Biochemist: The site on this target, a glutaredoxin domain-containing protein from Candidatus Methanosuratincola, has a loop aspartate among leucines and other nonpolar residues. We are pairing it with a nanobody.

The target sequence is: MKIEFFTSETCANCKMLKKHLRAVLGEIGEDYDKVVLEKSIENSEVLAELLMLNIDSVPIIRIGEDIFGWEKLKDRASLKKILMDHKNDFR

The starting nanobody is: QVQLVESGGGLVRPGGSLRLSCAASGSTVSDYSVGWYRQAPGKQRELVARIFTNDIIVYADSVKGRFTISRDNAKNAVYLQMNSLKPEDTAVYYCNAISSAVRGGNYWGQGTQVTVSS

The two are predicted to dock like this:
């Protein structure tokens, strides 16, 4: 199971999250390039998927059935807790 | 709960312009991801443009460079500026608002007709 990262090319918070996500995954022994699936909303199929989930902003991380928005993702400690709590799900 | 009312539709010749308005009431429009959809006779409703709560904007490929979505928080409204209109843009245009803060928070207006014809 991969970490789904819904992102946009023009999104500053998405760029910041990418940097933090890569760093925190490294801290917990995971490789961003192996466990993260980037999903750009500029792709129409990705955008449709996001809207079907009733999601109103990016960035978004989905792990299994759990969805996390910027308010929980912007804080590095919160991000690390989310990733640690789901570590068994994205291998 | 938000109520959406579209306006600004009409009849225009190819190459013309129209500005659609989606007036929101009952809630603050900036708390929503707001999109414009359109449906032509015999076709499925399709996304035209969407502005997210963090001001990220996406467009359908068929309207890029011709249409511009914007939000005016003071007027509690979202607009679709439609330039270089083509006959294939003829449709009923609907405003849609989505909020992740409310379960099932997905709201539609009643639509406004846009007709592009010689």
């Amino acid at each position: 199971m991969k970490i789904e990262f819904f992102t946009s090319e023009t999104c500053a918070n998405c760029k910041m999250l990418k940097k933090h996500l890569r760093a925190v995954l490294g801290e917990i022994g995971e490789d961003y390039d192996k466990v993260v699936l980037e999903k750009s909303i500029e792709n129409s199929e990705v955008l449709a998927e996001l809207l079907m989930l009733n999601i109103d902003s990016v960035p978004i991380i989905r792990i299994g059935e759990d969805i996390f928005g910027w308010e929980k993702l912007k804080d590095r400690a919160s991000l690390k807790k989310i990733l640690m709590d789901h570590k068994n799900d994205f291998r | 709960q938000v109520q959406l009312v579209e306006s600004g539709g009409g009849l225009v010749r190819p190459g013309g312009s129209l500005r659609l308005s989606c007036a929101a009431s009952g809630s603050t429009v900036s708390d929503y991801s707001v999109g414009w959809y359109r449906q032509a006779p015999g076709k499925q409703r399709e996304l035209v443009a969407r502005i997210f709560t963090n001001d990220i904007i996406v467009y359908a490929d068929s309207v890029k460079g011709r249409f511009t979505i914007s939000r005016d928080n003071a007027k509690n409204a979202v607009y679709l500026q439609m330039n270089s209109l083509k006959p294939e843009d003829t449709a009923v245009y609907y405003c849609n608002a989505i909020s992740s803060a409310v379960r099932g928070g997905n709201y539609w207006g009643q639509g406004t007709q846009v007709t592009v014809s010689s």

Structural biologist: That aspartate is Asp56, numbering each chain sequentially rather than by an antibody scheme. The binder's CDR2 faces it and the helix bearing target Leu47 and Leu51, while CDR3 meets it and target Asn54. Every structure and binding effect here is computed, not measured.

Biochemist: If we make Ser99Leu and Ser100Tyr in the binder's CDR3, do we lose affinity?

Structural biologist: Yes, predicted affinity falls. Ser99 makes a backbone hydrogen bond to target Asn54, and Ser100 bonds twice to target Asp56. The mutant has no reliable pose, so neither change can be singled out.

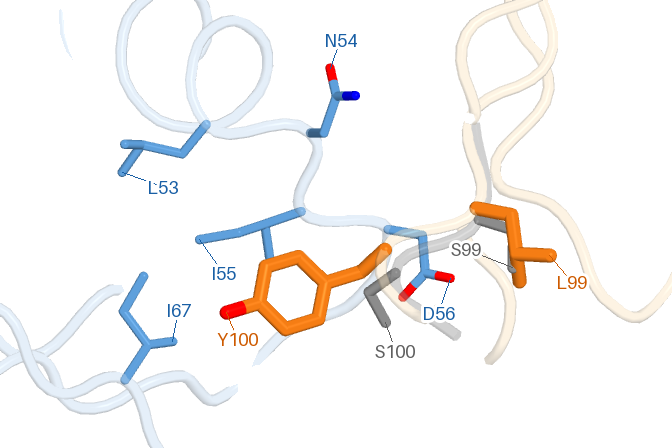
Ser99Leu and Ser100Tyr near target Asn54 and Asp56, with old side chains gray, new ones orange and target residues blue. The close-ups each come from a single predicted structure, whose polar contacts are dashed; a bond that most other predictions lack is treated as absent in the text.

Biochemist: What does Val58Trp in CDR2 do to affinity?

Structural biologist: Raises it, in the prediction. The valine touches target Ile41 and Leu47, the tryptophan only Leu47. Its broad ring may cover that leucine better. This becomes the baseline.

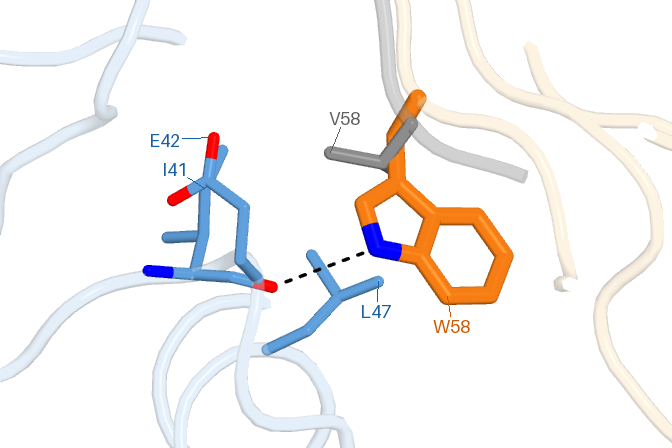
Val58Trp beside target Ile41, Glu42 and Leu47.

Biochemist: Say we engineer Thr53Val and Ile56Val into CDR2. Gain, loss, or no real change?

Structural biologist: A predicted gain. Val53 gives up threonine's hydroxyl bond to the target Asp56 backbone but keeps the main-chain bond and packing. Binder Val56 touches target Cys11, as the isoleucine does, and adds target Val58. Nonpolar fit may improve, though the credit can't be divided. Both carry forward.

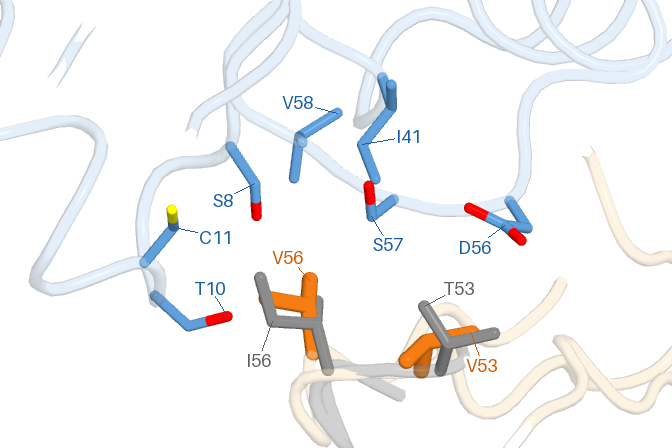
Thr53Val and Ile56Val with target Cys11, Asp56 and Val58.

Biochemist: Should Phe52Met and Arg103Pro go into the affinity-maturation round?

Structural biologist: Yes, the pair is predicted to boost binding and joins the baseline. In CDR2, Phe52 touches target Ile41, Leu47, Leu50, Asp56 and Ser57; methionine keeps the last two and adds target Val58. CDR3 position 103 has no lasting contact either way. A flexible methionine may fit the target loop better, or proline may stiffen CDR3.

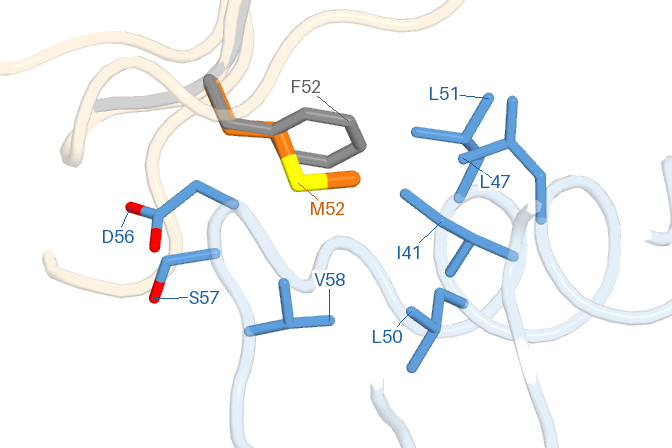
Phe52Met among target Ile41, Leu47, Asp56, Ser57 and Val58.

Biochemist: Does Val102Ile in CDR3 cost us affinity?

Structural biologist: No, modelled affinity is kept. Both residues only graze target Asn54, so an extra carbon probably has little to act on. The baseline keeps valine.

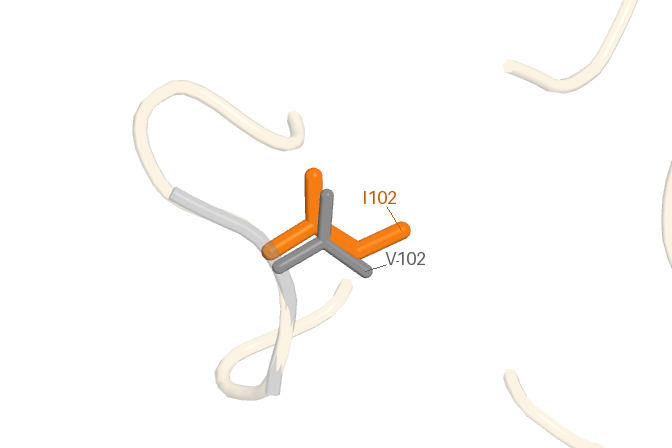
Val102Ile, with no target residue near enough to draw.

Biochemist: What do Arg50Gln in CDR2 and Ser99Arg in CDR3 do?

Structural biologist: Nothing meaningful; predicted affinity holds steady. Glutamine rests on target Leu51 as arginine does, suggesting the charge is dispensable. Arg99 loses the backbone bond to target Asn54 and only brushes it and Asp56, while binder Ile98 picks up Leu51. Effects could be cancelling. Neither change is kept.

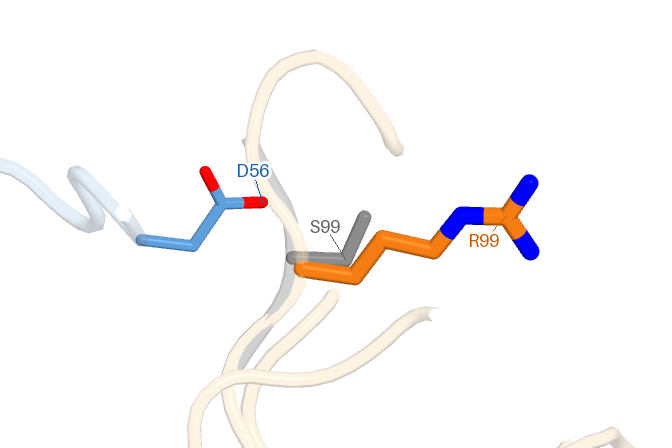
Ser99Arg near target Asp56.

Biochemist: Say we combine Arg50Lys with Gly105Phe in CDR3. Gain, loss, or neither?

Structural biologist: A large predicted loss. In the baseline, Arg50 lies against target Leu51 and the Gly105 backbone bonds to target Asn54. The mutant cannot be placed with confidence. Lysine is the milder substitution, but either could be responsible.

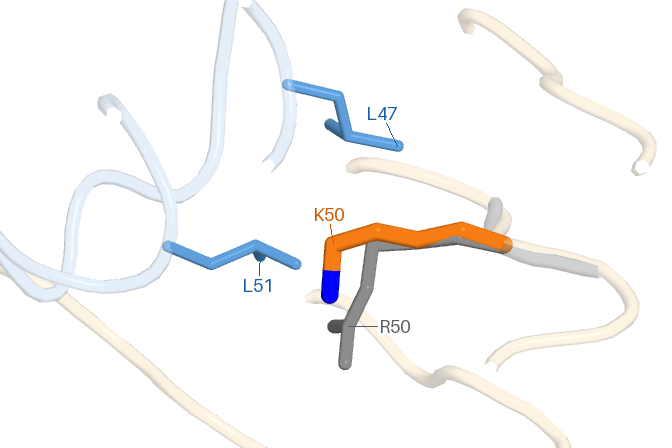
Arg50Lys beside target Leu47 and Leu51.

Biochemist: Should Gly105Leu go into the maturation round?

Structural biologist: No, it seems to undermine predicted binding. The backbone bond to target Asn54 gives way to a glancing touch. Glycine probably allows a close approach or backbone shape that a side chain hinders.

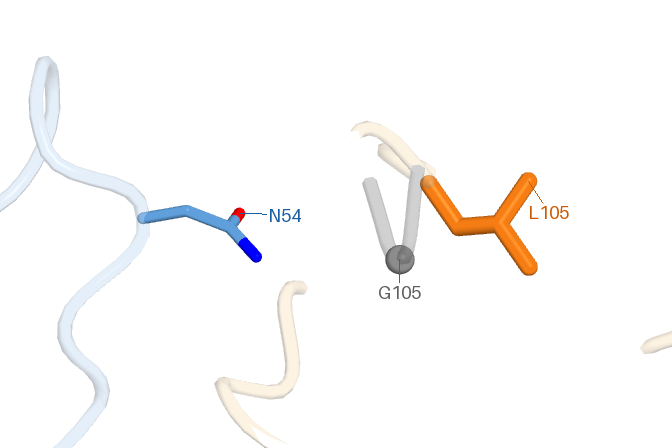
Gly105Leu next to target Asn54.

Biochemist: If we make Arg50Val, do we lose affinity?

Structural biologist: Yes, modelled affinity falls sharply. Arginine's long stem packs against target Leu51, whereas valine scarcely reaches Leu47 or Leu51. Since glutamine maintains that packing, reach seems to matter more than being nonpolar.

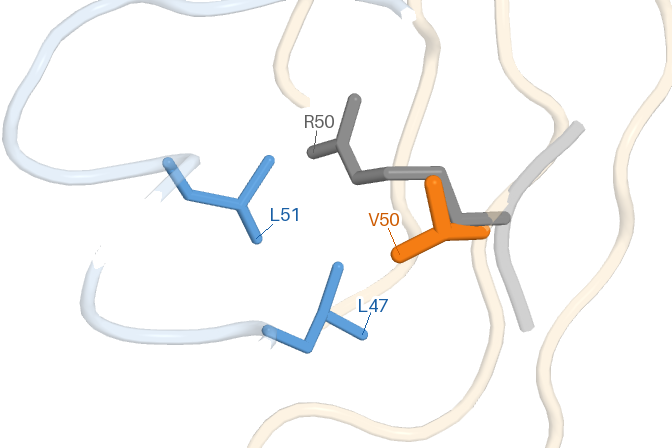
Arg50Val facing target Leu47 and Leu51.

Biochemist: What does Asn54Gly in the binder's CDR2 do?

Structural biologist: It raises predicted affinity and enters the baseline. The asparagine bonds to the backbone of target Val58; glycine makes no persistent contact, but binder Ile98 gains target Leu51. That contact also appears in the neutral Arg50Gln and Ser99Arg mutant, so it is an incomplete explanation. Glycine may ease the CDR2 turn.

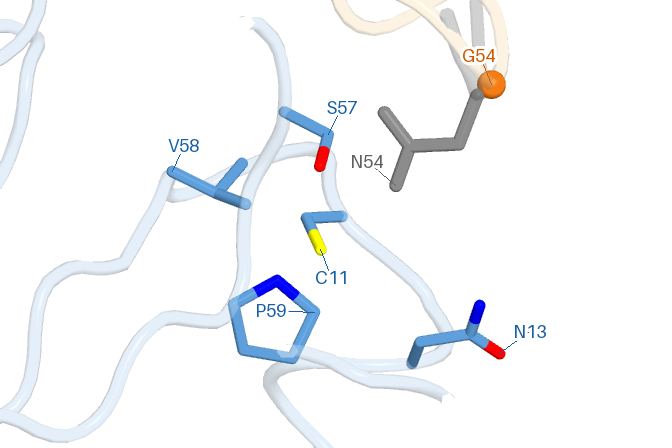
Asn54Gly near target Cys11, Ser57, Val58 and Pro59.

Biochemist: Say we introduce Arg50Tyr and Gly105Asn. Which way does binding go?

Structural biologist: Far down, by prediction. No dependable pose remains to show the packing on target Leu51 or the bond to target Asn54. Both positions are sensitive to single changes, so either or both may contribute.

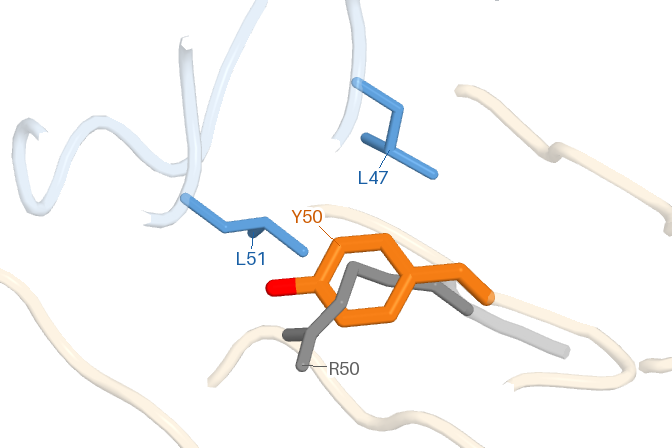
Arg50Tyr beside target Leu47 and Leu51.

Biochemist: Should Val53Asp go into the round?

Structural biologist: No, it is predicted to undermine binding badly. Valine packs on target Asp56 and pairs with its backbone; aspartate only skims Asp56 and Ser57. Binder Ile98 also loses target Leu51, and binder Gly105 its bond to target Asn54. Repulsion between the two carboxylates is a plausible cause.

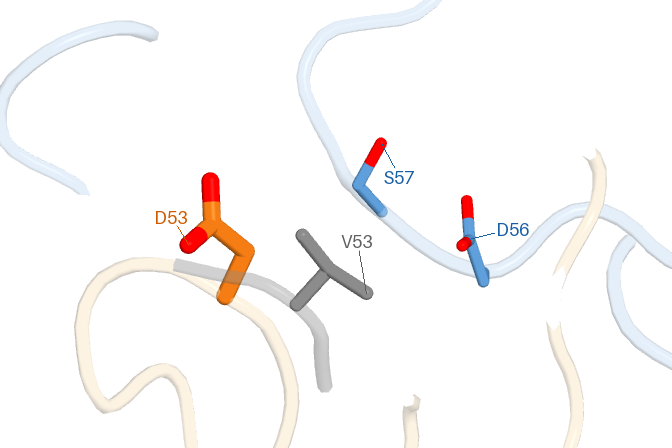
Val53Asp next to target Asp56 and Ser57.

Biochemist: If we make Ile98Trp in CDR3, does affinity suffer?

Structural biologist: Yes, computed affinity drops steeply. Isoleucine sits against target Leu51 and Asn54, while the tryptophan mutant has no trustworthy pose. The ring may be too bulky for that space.

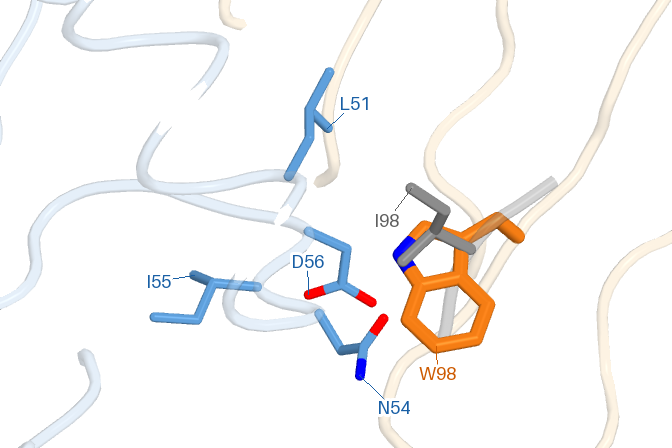
Ile98Trp among target Leu51, Asn54, Ile55 and Asp56.

Biochemist: What does Ser100Leu do to affinity?

Structural biologist: Lowers it, in the model. Leucine keeps the backbone bond to target Asp56 but loses serine's second bond. Binder Met52 gains target Leu50, while binder Ile98 loses Leu51. The small hydroxyl seems a better partner for the aspartate.

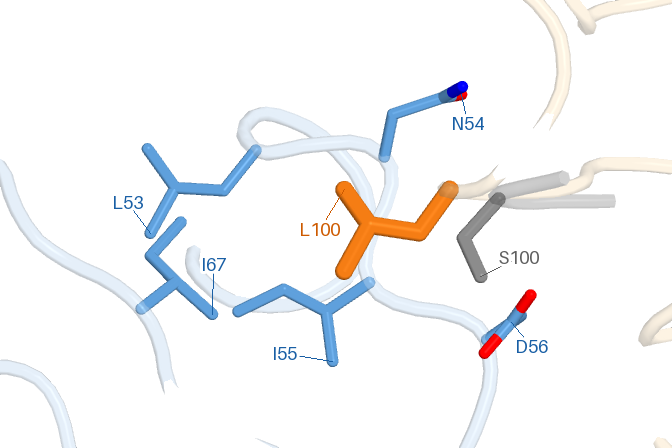
Ser100Leu near target Asn54, Ile55 and Asp56.

Biochemist: Say we engineer in Met52Gln and Gly105His. Gain or loss?

Structural biologist: A large predicted loss. The baseline packs Met52 on target Asp56 and Ser57 and bonds Gly105 to target Asn54; the mutant's placement is uncertain. Replacing the glycine may be enough, so we can't judge glutamine separately.

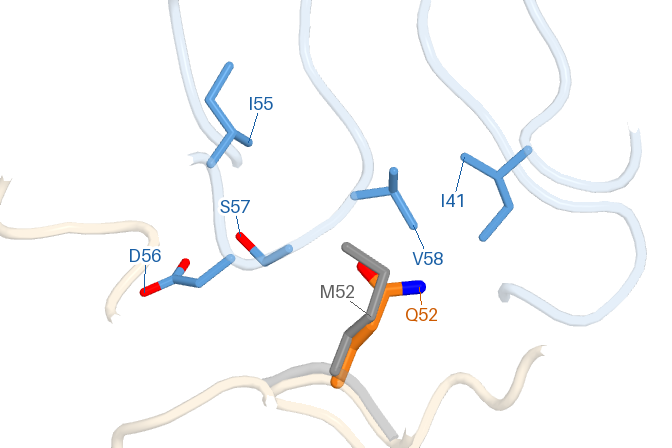
Met52Gln, overlaid on the earlier design's pose, with target Ile41, Asp56, Ser57 and Val58.

Biochemist: Should Ile98Tyr go into the round?

Structural biologist: No, predicted binding is much weaker. Tyrosine keeps target Asn54 but trades Leu51 for Asp56, and binder Ser99 and Gly105 both lose their backbone bonds to that asparagine. The ring appears to push CDR3 out of position.

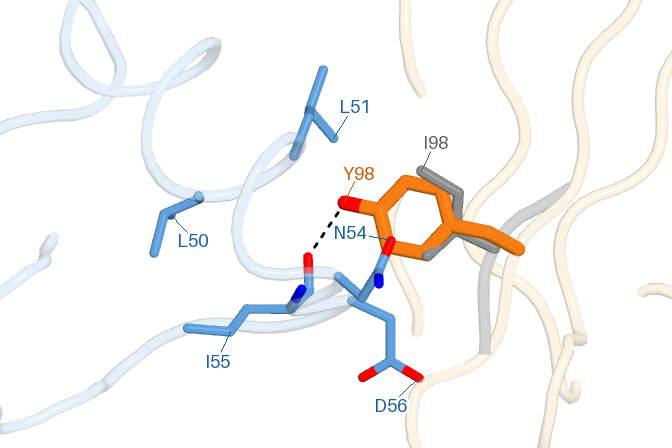
Ile98Tyr among target Leu51, Asn54 and Asp56.

Biochemist: If we make Ile98Pro, do we lose affinity?

Structural biologist: Yes, a great deal, as modelled. Isoleucine's packing on target Leu51 and Asn54 gives way to no credible pose. Proline is compact, so bulk can't explain every loss here; it may distort the backbone entering CDR3.

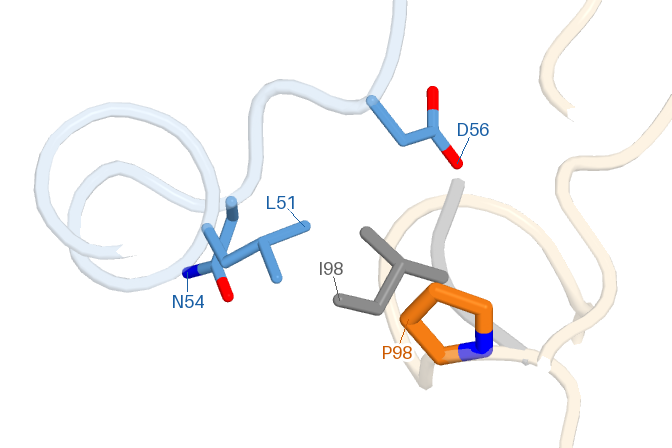
Ile98Pro near target Leu51, Asn54 and Asp56.

Biochemist: Which design comes out best overall?

Structural biologist: The one carrying Phe52Met, Thr53Val, Asn54Gly, Ile56Val, Val58Trp and Arg103Pro. Its predicted binding is far better than the start's, with a confidently modelled interface. Here Trp58 packs on target Ser44 and Leu47 and hydrogen-bonds to the backbone of target Ile41.

Its sequence is: QVQLVESGGGLVRPGGSLRLSCAASGSTVSDYSVGWYRQAPGKQRELVARIMVGDVIWYADSVKGRFTISRDNAKNAVYLQMNSLKPEDTAVYYCNAISSAVPGGNYWGQGTQVTVSS

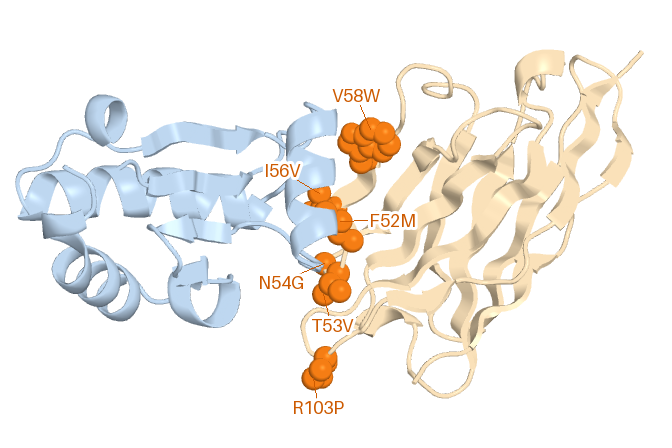
The final complex, with the target pale blue, the binder pale orange and side chains that differ from the start as orange spheres.

Biochemist: So what does this target want from a binder?

Structural biologist: Around target Asp56, the predictions favor a small hydrogen-bonding serine at binder position 100 and an uncharged valine at 53, pairing backbone to backbone, with binder Ser33 and Met52 packed alongside. Target Asn54 takes backbone bonds from binder Ser99 and Gly105, and the glycine appears the harder to replace.

On the target's helix, they favor tryptophan at binder 58 and the framework Leu47 against target Leu47, with a long side chain at binder 50 and isoleucine at 98 against target Leu51. Binder Val56 covers target Cys11 and Val58, and glycine is preferred to asparagine at binder 54. Met52, Val53, Val56 and Pro103 are supported only in pairs.

In the binder, the predictions argue against a negative charge at 53, a short side chain at 50, aromatics or proline at 98, bulky nonpolar residues at 100, and replacing the glycine at 105.